# Substitutions in a minibinder against a Granulicatella DUF1934 protein

The target is a DUF1934 domain-containing protein from Granulicatella.

Target sequence: MIRVHTKIIQAGETLQTELEAKIESIEWKVENEQLALSYQEKETQTKVDLLVSNGEIQLFRKGEVASQLLFQHQKKTKGRYQLAQGQEILFEIKTKNVEVSSDWKKISFEYQLSQLGENLGEFTVNMEILKENIVQ

Starting binder: MRIEFEATPLPDGRTLVRIRVIFGNKQLTLYILFDPGAPPDLDDEEVLRILAYIFGAPFVRFLRRLRRRRRQ

Folding the sequences together gives this model.
Amino acid sequence: MIRVHTKIIQAGETLQTELEAKIESIEWKVENEQLALSYQEKETQTKVDLLVSNGEIQLFRKGEVASQLLFQHQKKTKGRYQLAQGQEILFEIKTKNVEVSSDWKKISFEYQLSQLGENLGEFTVNMEILKENIVQ
Amino acid sequence: MRIEFEATPLPDGRTLVRIRVIFGNKQLTLYILFDPGAPPDLDDEEVLRILAYIFGAPFVRFLRRLRRRRRQ
């Protein structure tokens, strides 16, 4: 099980939500100091794949929309969503922090999304890997 | 909640579509690029699905709740 708490600040509104999902796969890659995991977001019927290392998260969403987002501690990156054929959305991602606990069971990151200089929102994400339902 | 669309042709033949989602006294602006020959047609539900992929389903539930409260 993974628990994901998200706080979003958008146009002066603050939203908080929590979801719990079964982890479909999880692998600790000692040679790369990297955690790879996947789970399903049921509301969007989207598979989420994460690659987590110290200071960096790669997030892949696969459903009706294909996307790859890169979060690097205190750095700016670009994100792309491929919608239908011939439609795309391009973002700038300004990541404030990426923090991973020593046991790699708590993952936290804060970022801002923007397009063409306009702020789309500020995000704080806290993920917790629960011992239950982890398949080795 | 109201969604407004504005299409701007670009020099390279693509179209930049500005989407304004207006809720209460606030707004969110989103830009989508369309390749040459792709019709820049979006309806409100497609926009809400896109927002769910970008911001997560909780944000879309928030927008839908605001719409319902206003109609009461």

All structures and effects on binding are estimates from computational prediction, not measurements.

## The binder's helices

If binder Pro58 to Ile and Phe62 to Arg are made, binding to the target is likely to be better in the model. Ile58 rests on target Thr17, as the proline did. Position 62 trades packing on target Glu13 and Leu15 for a salt bridge to Glu13, plausibly a better match for an acidic surface. This mutant becomes the parent sequence, the best design so far and the basis for further substitutions.

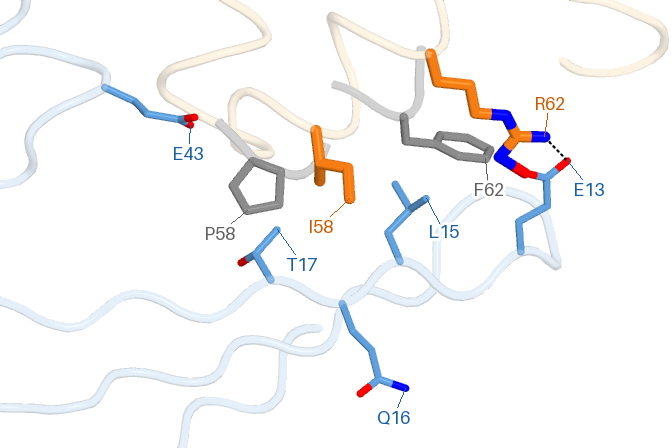
Pro58 to Ile and Phe62 to Arg near target Glu13, Leu15 and Thr17, with old side chains gray, new ones orange and target residues blue. Throughout, dashed lines are the polar contacts of just the one model drawn; a bond that most other predictions lack is treated as absent in the text.

If Tyr53 to Ala and Phe55 to Leu are introduced, binding is predicted to weaken sharply. In the parent sequence, Tyr53 lies against target Thr44, Val65 and Tyr81, and Phe55 against Ile8, Leu120 and Phe123. The mutant cannot be placed reliably on the target, perhaps because removing both rings leaves too little hydrophobic contact. It is discarded.

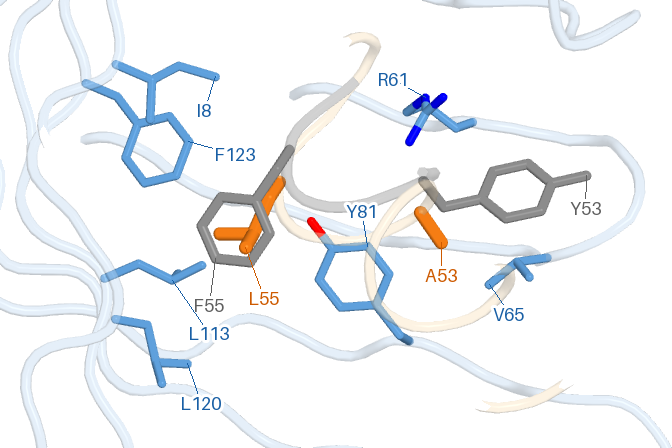
Tyr53 to Ala and Phe55 to Leu with target Val65, Tyr81, Leu120 and Phe123.

The mutant with Phe23 to Tyr, Tyr53 to His, Ile54 to Val and Ile58 to Ala is expected to bind more avidly than the parent sequence. The new hydroxyl at 23 turns a glancing contact with target Gln10 into a hydrogen bond. His53 keeps target Thr44 and Val65 but gives up Tyr81 and the backbone hydrogen bonds, Val54 still meets Tyr81 and Phe91, and Ala58 only brushes the surface. Binder Leu30 also reaches target Phe91. No single substitution can be credited, and all are carried forward.

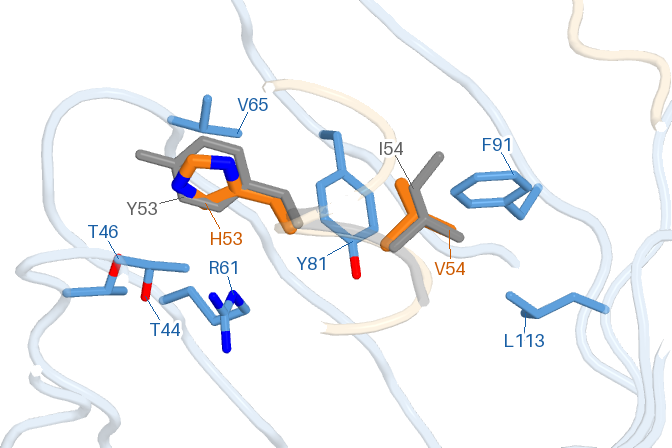
Tyr53 to His and Ile54 to Val with target Thr44, Val65, Tyr81 and Phe91.

If Arg14 to Gly, Leu42 to Phe, His53 to Asn and Phe59 to His are made, predicted binding is much poorer. Gly14 loses the salt bridge to target Glu88, and Phe42 stays marginal. Asn53 leaves target Thr44 but makes a backbone hydrogen bond with Arg61, while His59 gains a hydrogen bond to Gln10. These mixed changes identify no single cause, and the parent sequence stands.

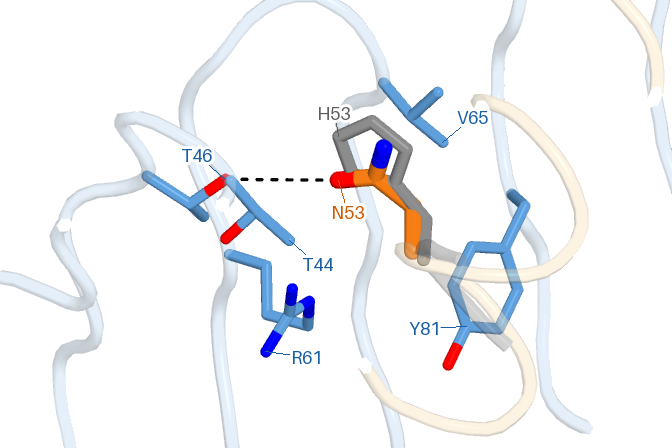
His53 to Asn with target Thr44, Arg61, Val65 and Tyr81.

## Strand 3 and the surface around target Glu13

If Leu30 to Gln and Tyr31 to Asn are introduced, binding is predicted to fall steeply. Leu30 packs against target Ile89 and Phe91, while Tyr31 covers Gln115, Leu116 and Glu118 and forms hydrogen bonds there. The polar replacements hardly reach the target, and binder Asp35 loses its backbone pairing with target Gly86. Large hydrophobic side chains probably help seat this strand, and neither substitution is kept.

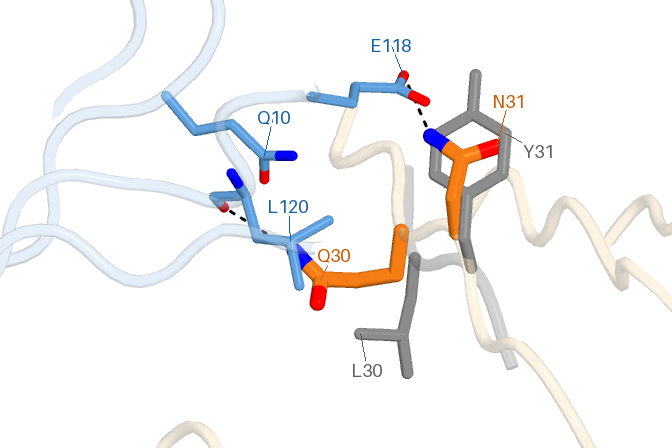
Leu30 to Gln and Tyr31 to Asn near target Gln10, Glu118 and Leu120, with the old binder overlaid on the new pose.

The mutant with Asp43 to Thr and Phe59 to Arg should, by prediction, bind more avidly than the parent sequence. Binder position 43 makes no lasting contact with either residue. Arg59 preserves the packing on target Leu15 and adds a hydrogen bond to Gln10 and a salt bridge to Glu13, while binder Tyr23 switches from Gln10 to Glu13. Arginine's aliphatic stem and charged tip seem suited to this mixed surface. This mutant becomes the parent sequence.

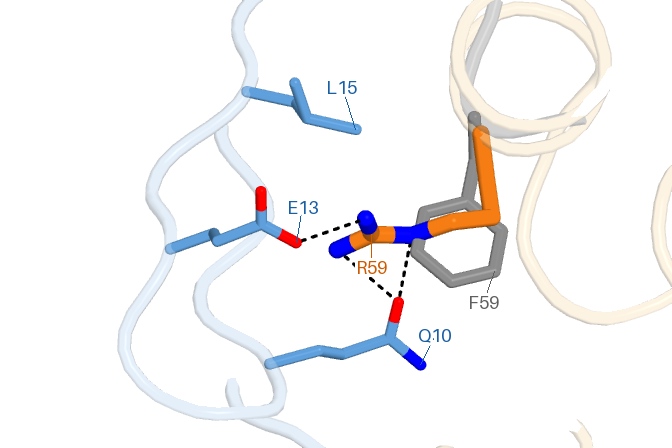
Phe59 to Arg with target Gln10, Glu13 and Leu15.

If Lys26 to Asp and Asp35 to Thr are made, modelled binding is poorer. Asp26 puts a negative charge beside target Glu13, where the lysine packed, and binder Tyr23 loses its hold on that glutamate. Thr35 touches target Gly86 but no longer pairs with its backbone. Either repulsion or lost pairing could be responsible, and the mutant is dropped.

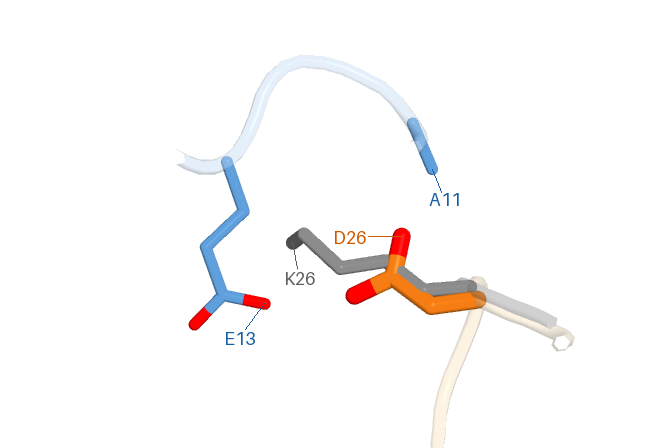
Lys26 to Asp beside target Ala11 and Glu13.

If Lys26 to Arg and Leu28 to Ile are introduced, binding is expected to stay about the same. Arg26 keeps the positive charge by target Glu13 and adds hydrogen bonds to the Ala11 and Gly12 backbone. Ile28 lies on target Gln10, as the leucine did. These conservative substitutions are not adopted.

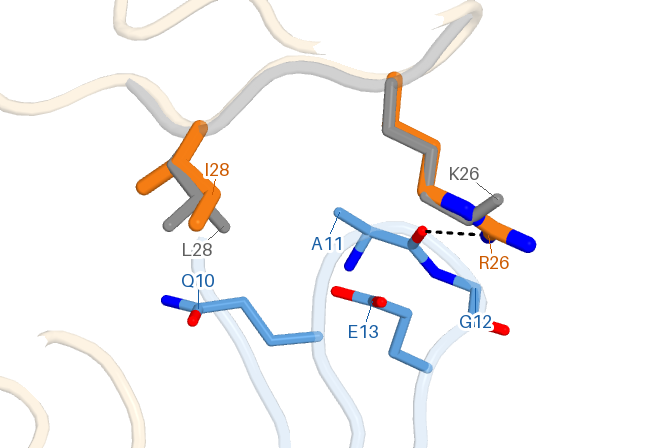
Lys26 to Arg and Leu28 to Ile with target Gln10, Ala11, Gly12 and Glu13.

The mutant with Leu33 to Arg and Arg49 to Pro is predicted to bind less avidly than the parent sequence. Arg33 retains backbone pairing with target Glu88 and contact with Leu90, but stops packing on Glu88 and forms no salt bridge to it. Pro49 removes the salt bridge to target Glu64 and may distort helix 1. Both are set aside.

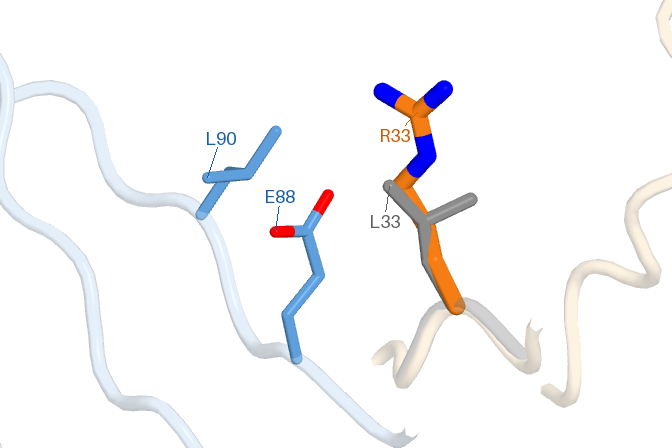
Leu33 to Arg with target Glu88 and Leu90.

## Helix 1 and neighbouring contacts

If His53 to Glu and Arg59 to Leu are made, binding is likely to be poorer in the model. Glu53 gains a salt bridge to target Arg61 but loses Thr44. Leu59 keeps target Leu15 and forfeits the polar bonds to Gln10 and Glu13. The new charge pair apparently cannot offset these losses, so the parent sequence remains.

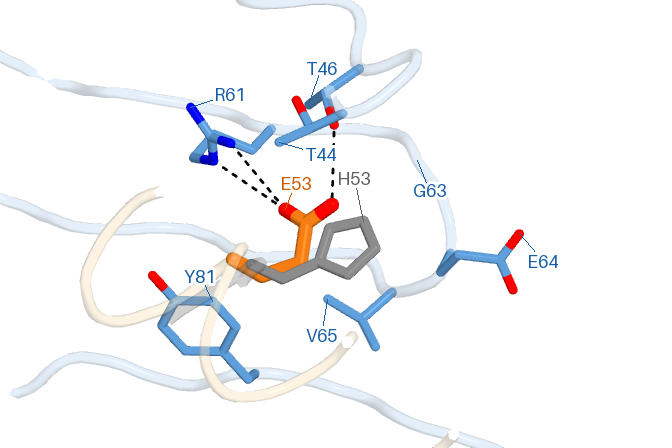
His53 to Glu with target Thr44, Arg61 and Val65.

If Leu28 to Arg and Val54 to Ile are introduced, binding is predicted to weaken greatly. Arg28 adds a hydrogen bond to target Gln10 and a salt bridge to Glu13, but binder Arg59 loses its own bond to Gln10. Ile54 meets target Tyr81 and Phe91, as valine does. Because earlier parent sequences carried Ile54, crowding of positive charges is a plausible cause, although the contacts leave this unresolved. The mutant is discarded.

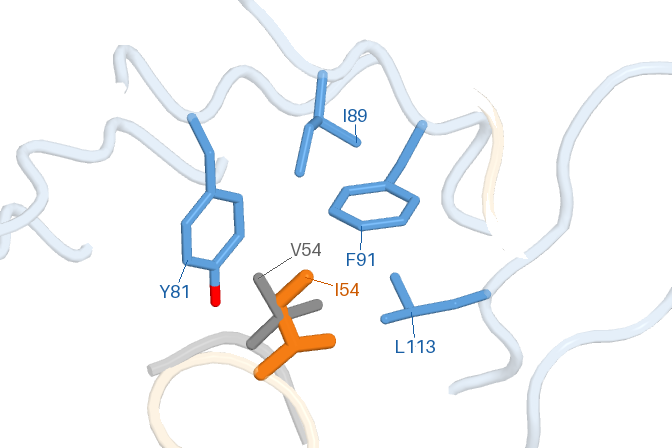
Val54 to Ile with target Tyr81, Ile89, Phe91 and Leu113.

The mutant with Leu28 to Glu, Leu30 to Ala, Asp35 to Asn and His53 to Phe is expected to bind far less avidly than the parent sequence. No dependable complex emerges, so new contacts cannot be read. Ala30 may be too short to reach target Ile89 and Phe91, and Glu28 may be repelled by Glu13. None of the substitutions is kept.

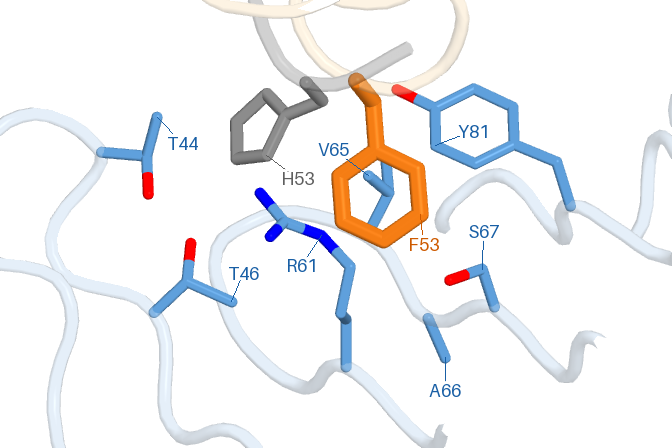
His53 to Phe with target Thr44, Arg61, Val65 and Tyr81.

If Thr29 to Ile, Ala52 to Gly, His53 to Ala and Arg59 to Leu are made, predicted binding is much poorer. Ile29 cannot hydrogen-bond to target Glu118, and Gly52, which only skims the target, may loosen the helix. Ala53 touches target Val65 and Tyr81 but not Thr44. Leu59 again gives up Gln10 and Glu13, and binder Tyr23 also leaves Glu13. The losses may be cumulative, and the parent sequence is retained.

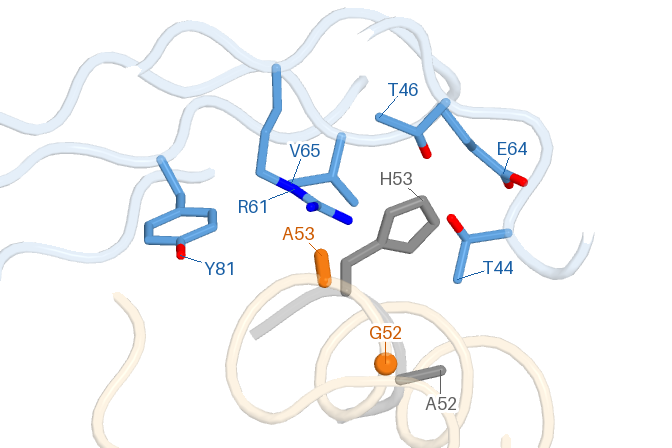
Ala52 to Gly and His53 to Ala with target Thr44, Arg61, Val65 and Tyr81.

## Strands 2 and 3 and the flanking helices

If Ile19 to Val and Arg68 to Glu are introduced, computed binding stays about the same. Neither position makes sustained contact with the target before or after, which probably explains why even a charge reversal is tolerated. The parent sequence is unchanged.

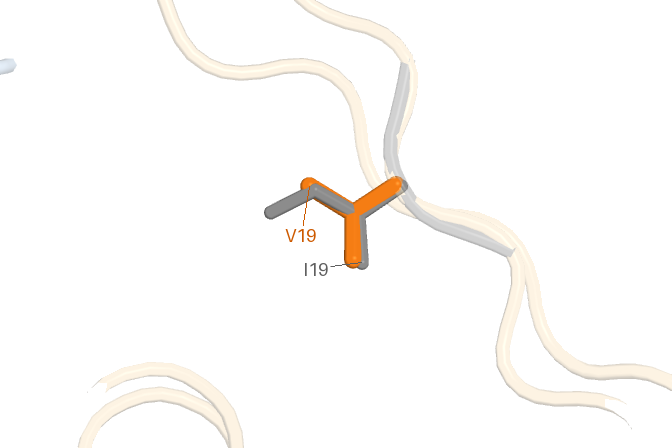
Ile19 to Val, with no target residue near enough to be drawn.

The mutant with Thr29 to Ile and Ala57 to Pro is predicted to bind much as the parent sequence does. Ile29 lies against target Glu118 without the threonine's hydrogen bond, suggesting that this bond is dispensable. Pro57 keeps the alanine's contact with target Glu43. Neither is carried forward.

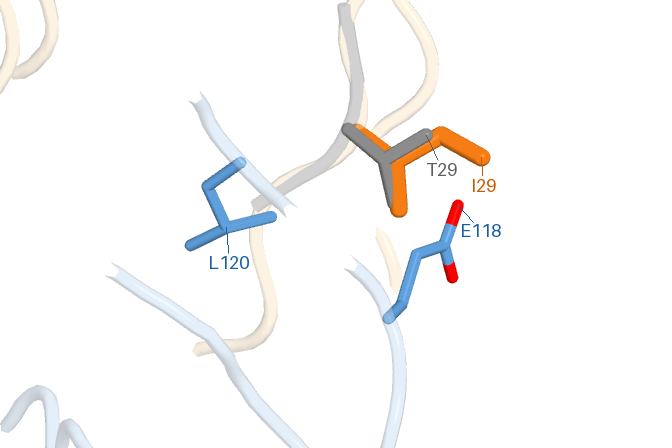
Thr29 to Ile with target Glu118 and Leu120.

If Arg14 to Phe and Lys26 to Arg are made, binding is likely to be comparable in the model. Phe14 loses the salt bridge to target Glu88, while Arg26 stays on Glu13 and hydrogen-bonds to the Ala11 backbone. Since Arg26 also appeared in an earlier neutral mutant, the bridge from position 14 probably contributes little. The parent sequence stands.

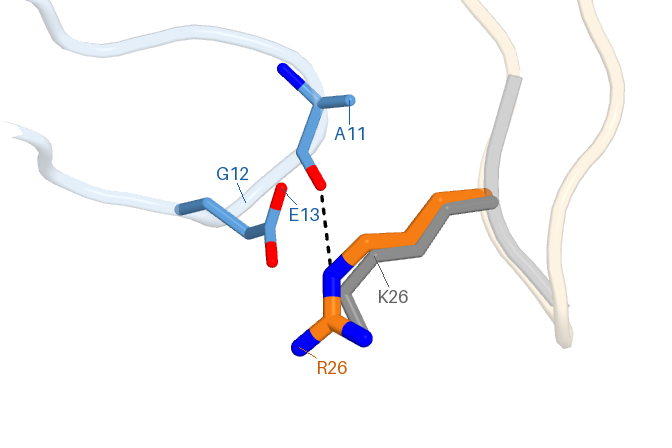
Lys26 to Arg with target Ala11, Gly12 and Glu13.

If Arg49 to His and His53 to Trp are introduced, binding is expected to weaken. His49 replaces the salt bridge to target Glu64 with a hydrogen bond and packing. Trp53 spreads over target Arg61, Glu64, Val65 and Tyr81 but leaves Thr44. The broader contact seems not to compensate for the lost charge pair or altered fit, and the mutant is dropped.

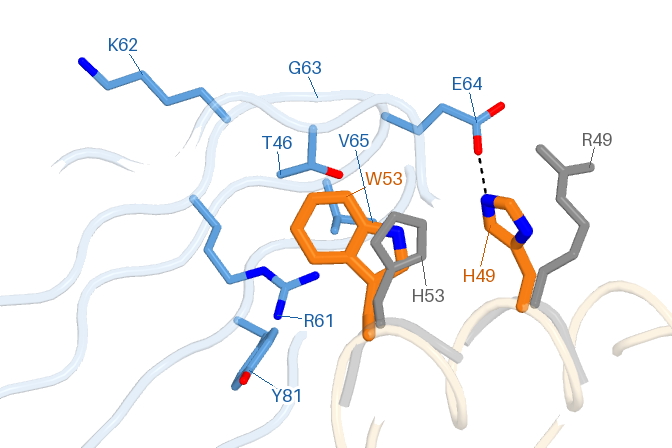
Arg49 to His and His53 to Trp with target Arg61, Glu64, Val65 and Tyr81.

## The complete interface

The best design is the parent sequence established by Asp43 to Thr and Phe59 to Arg. It also carries Tyr23, His53, Val54, Ala58 and Arg62, and is predicted to bind far better than the starting binder, with a confidently modelled interface.

Final binder: MRIEFEATPLPDGRTLVRIRVIYGNKQLTLYILFDPGAPPDLTDEEVLRILAHVFGAARVRRLRRLRRRRRQ

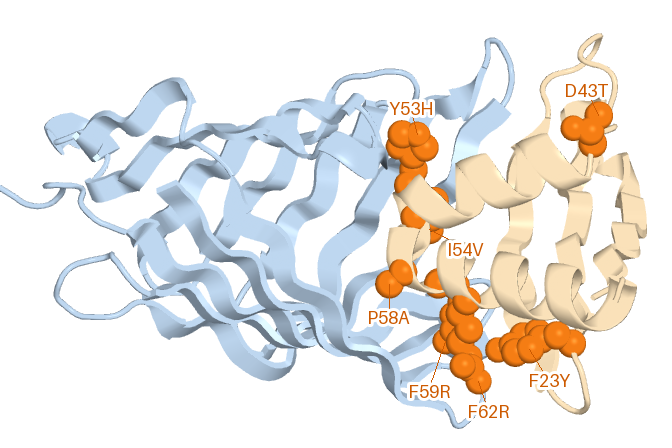
The final complex, with the target pale blue, the binder pale orange and side chains that differ from the start as orange spheres.

Although substitutions were always tested in combination, the predictions favor a hydrophobic centre with charged edges. Strand 3 should keep its backbone pairing, binder Leu33 with target Glu88 and binder Asp35 with target Gly86. Large nonpolar or aromatic side chains suit binder positions 30, 31 and 55, which face target Ile89 and Phe91, Gln115 and Leu116, and Leu120 and Phe123, respectively. Binder Val54 covers target Tyr81 and Phe91, and every mutant that replaces binder His53, against target Thr44 and Val65, fares worse.

Around target Glu13, the predictions favor arginine at binder positions 59 and 62, lysine or arginine at 26, and tyrosine at 23. Arginine at binder position 49 complements target Glu64. They disfavor acids near target Glu13, charge at binder position 28, leucine at 59, and small or polar residues at 30. Extra salt bridges appear to offer little when they come at the cost of existing contacts.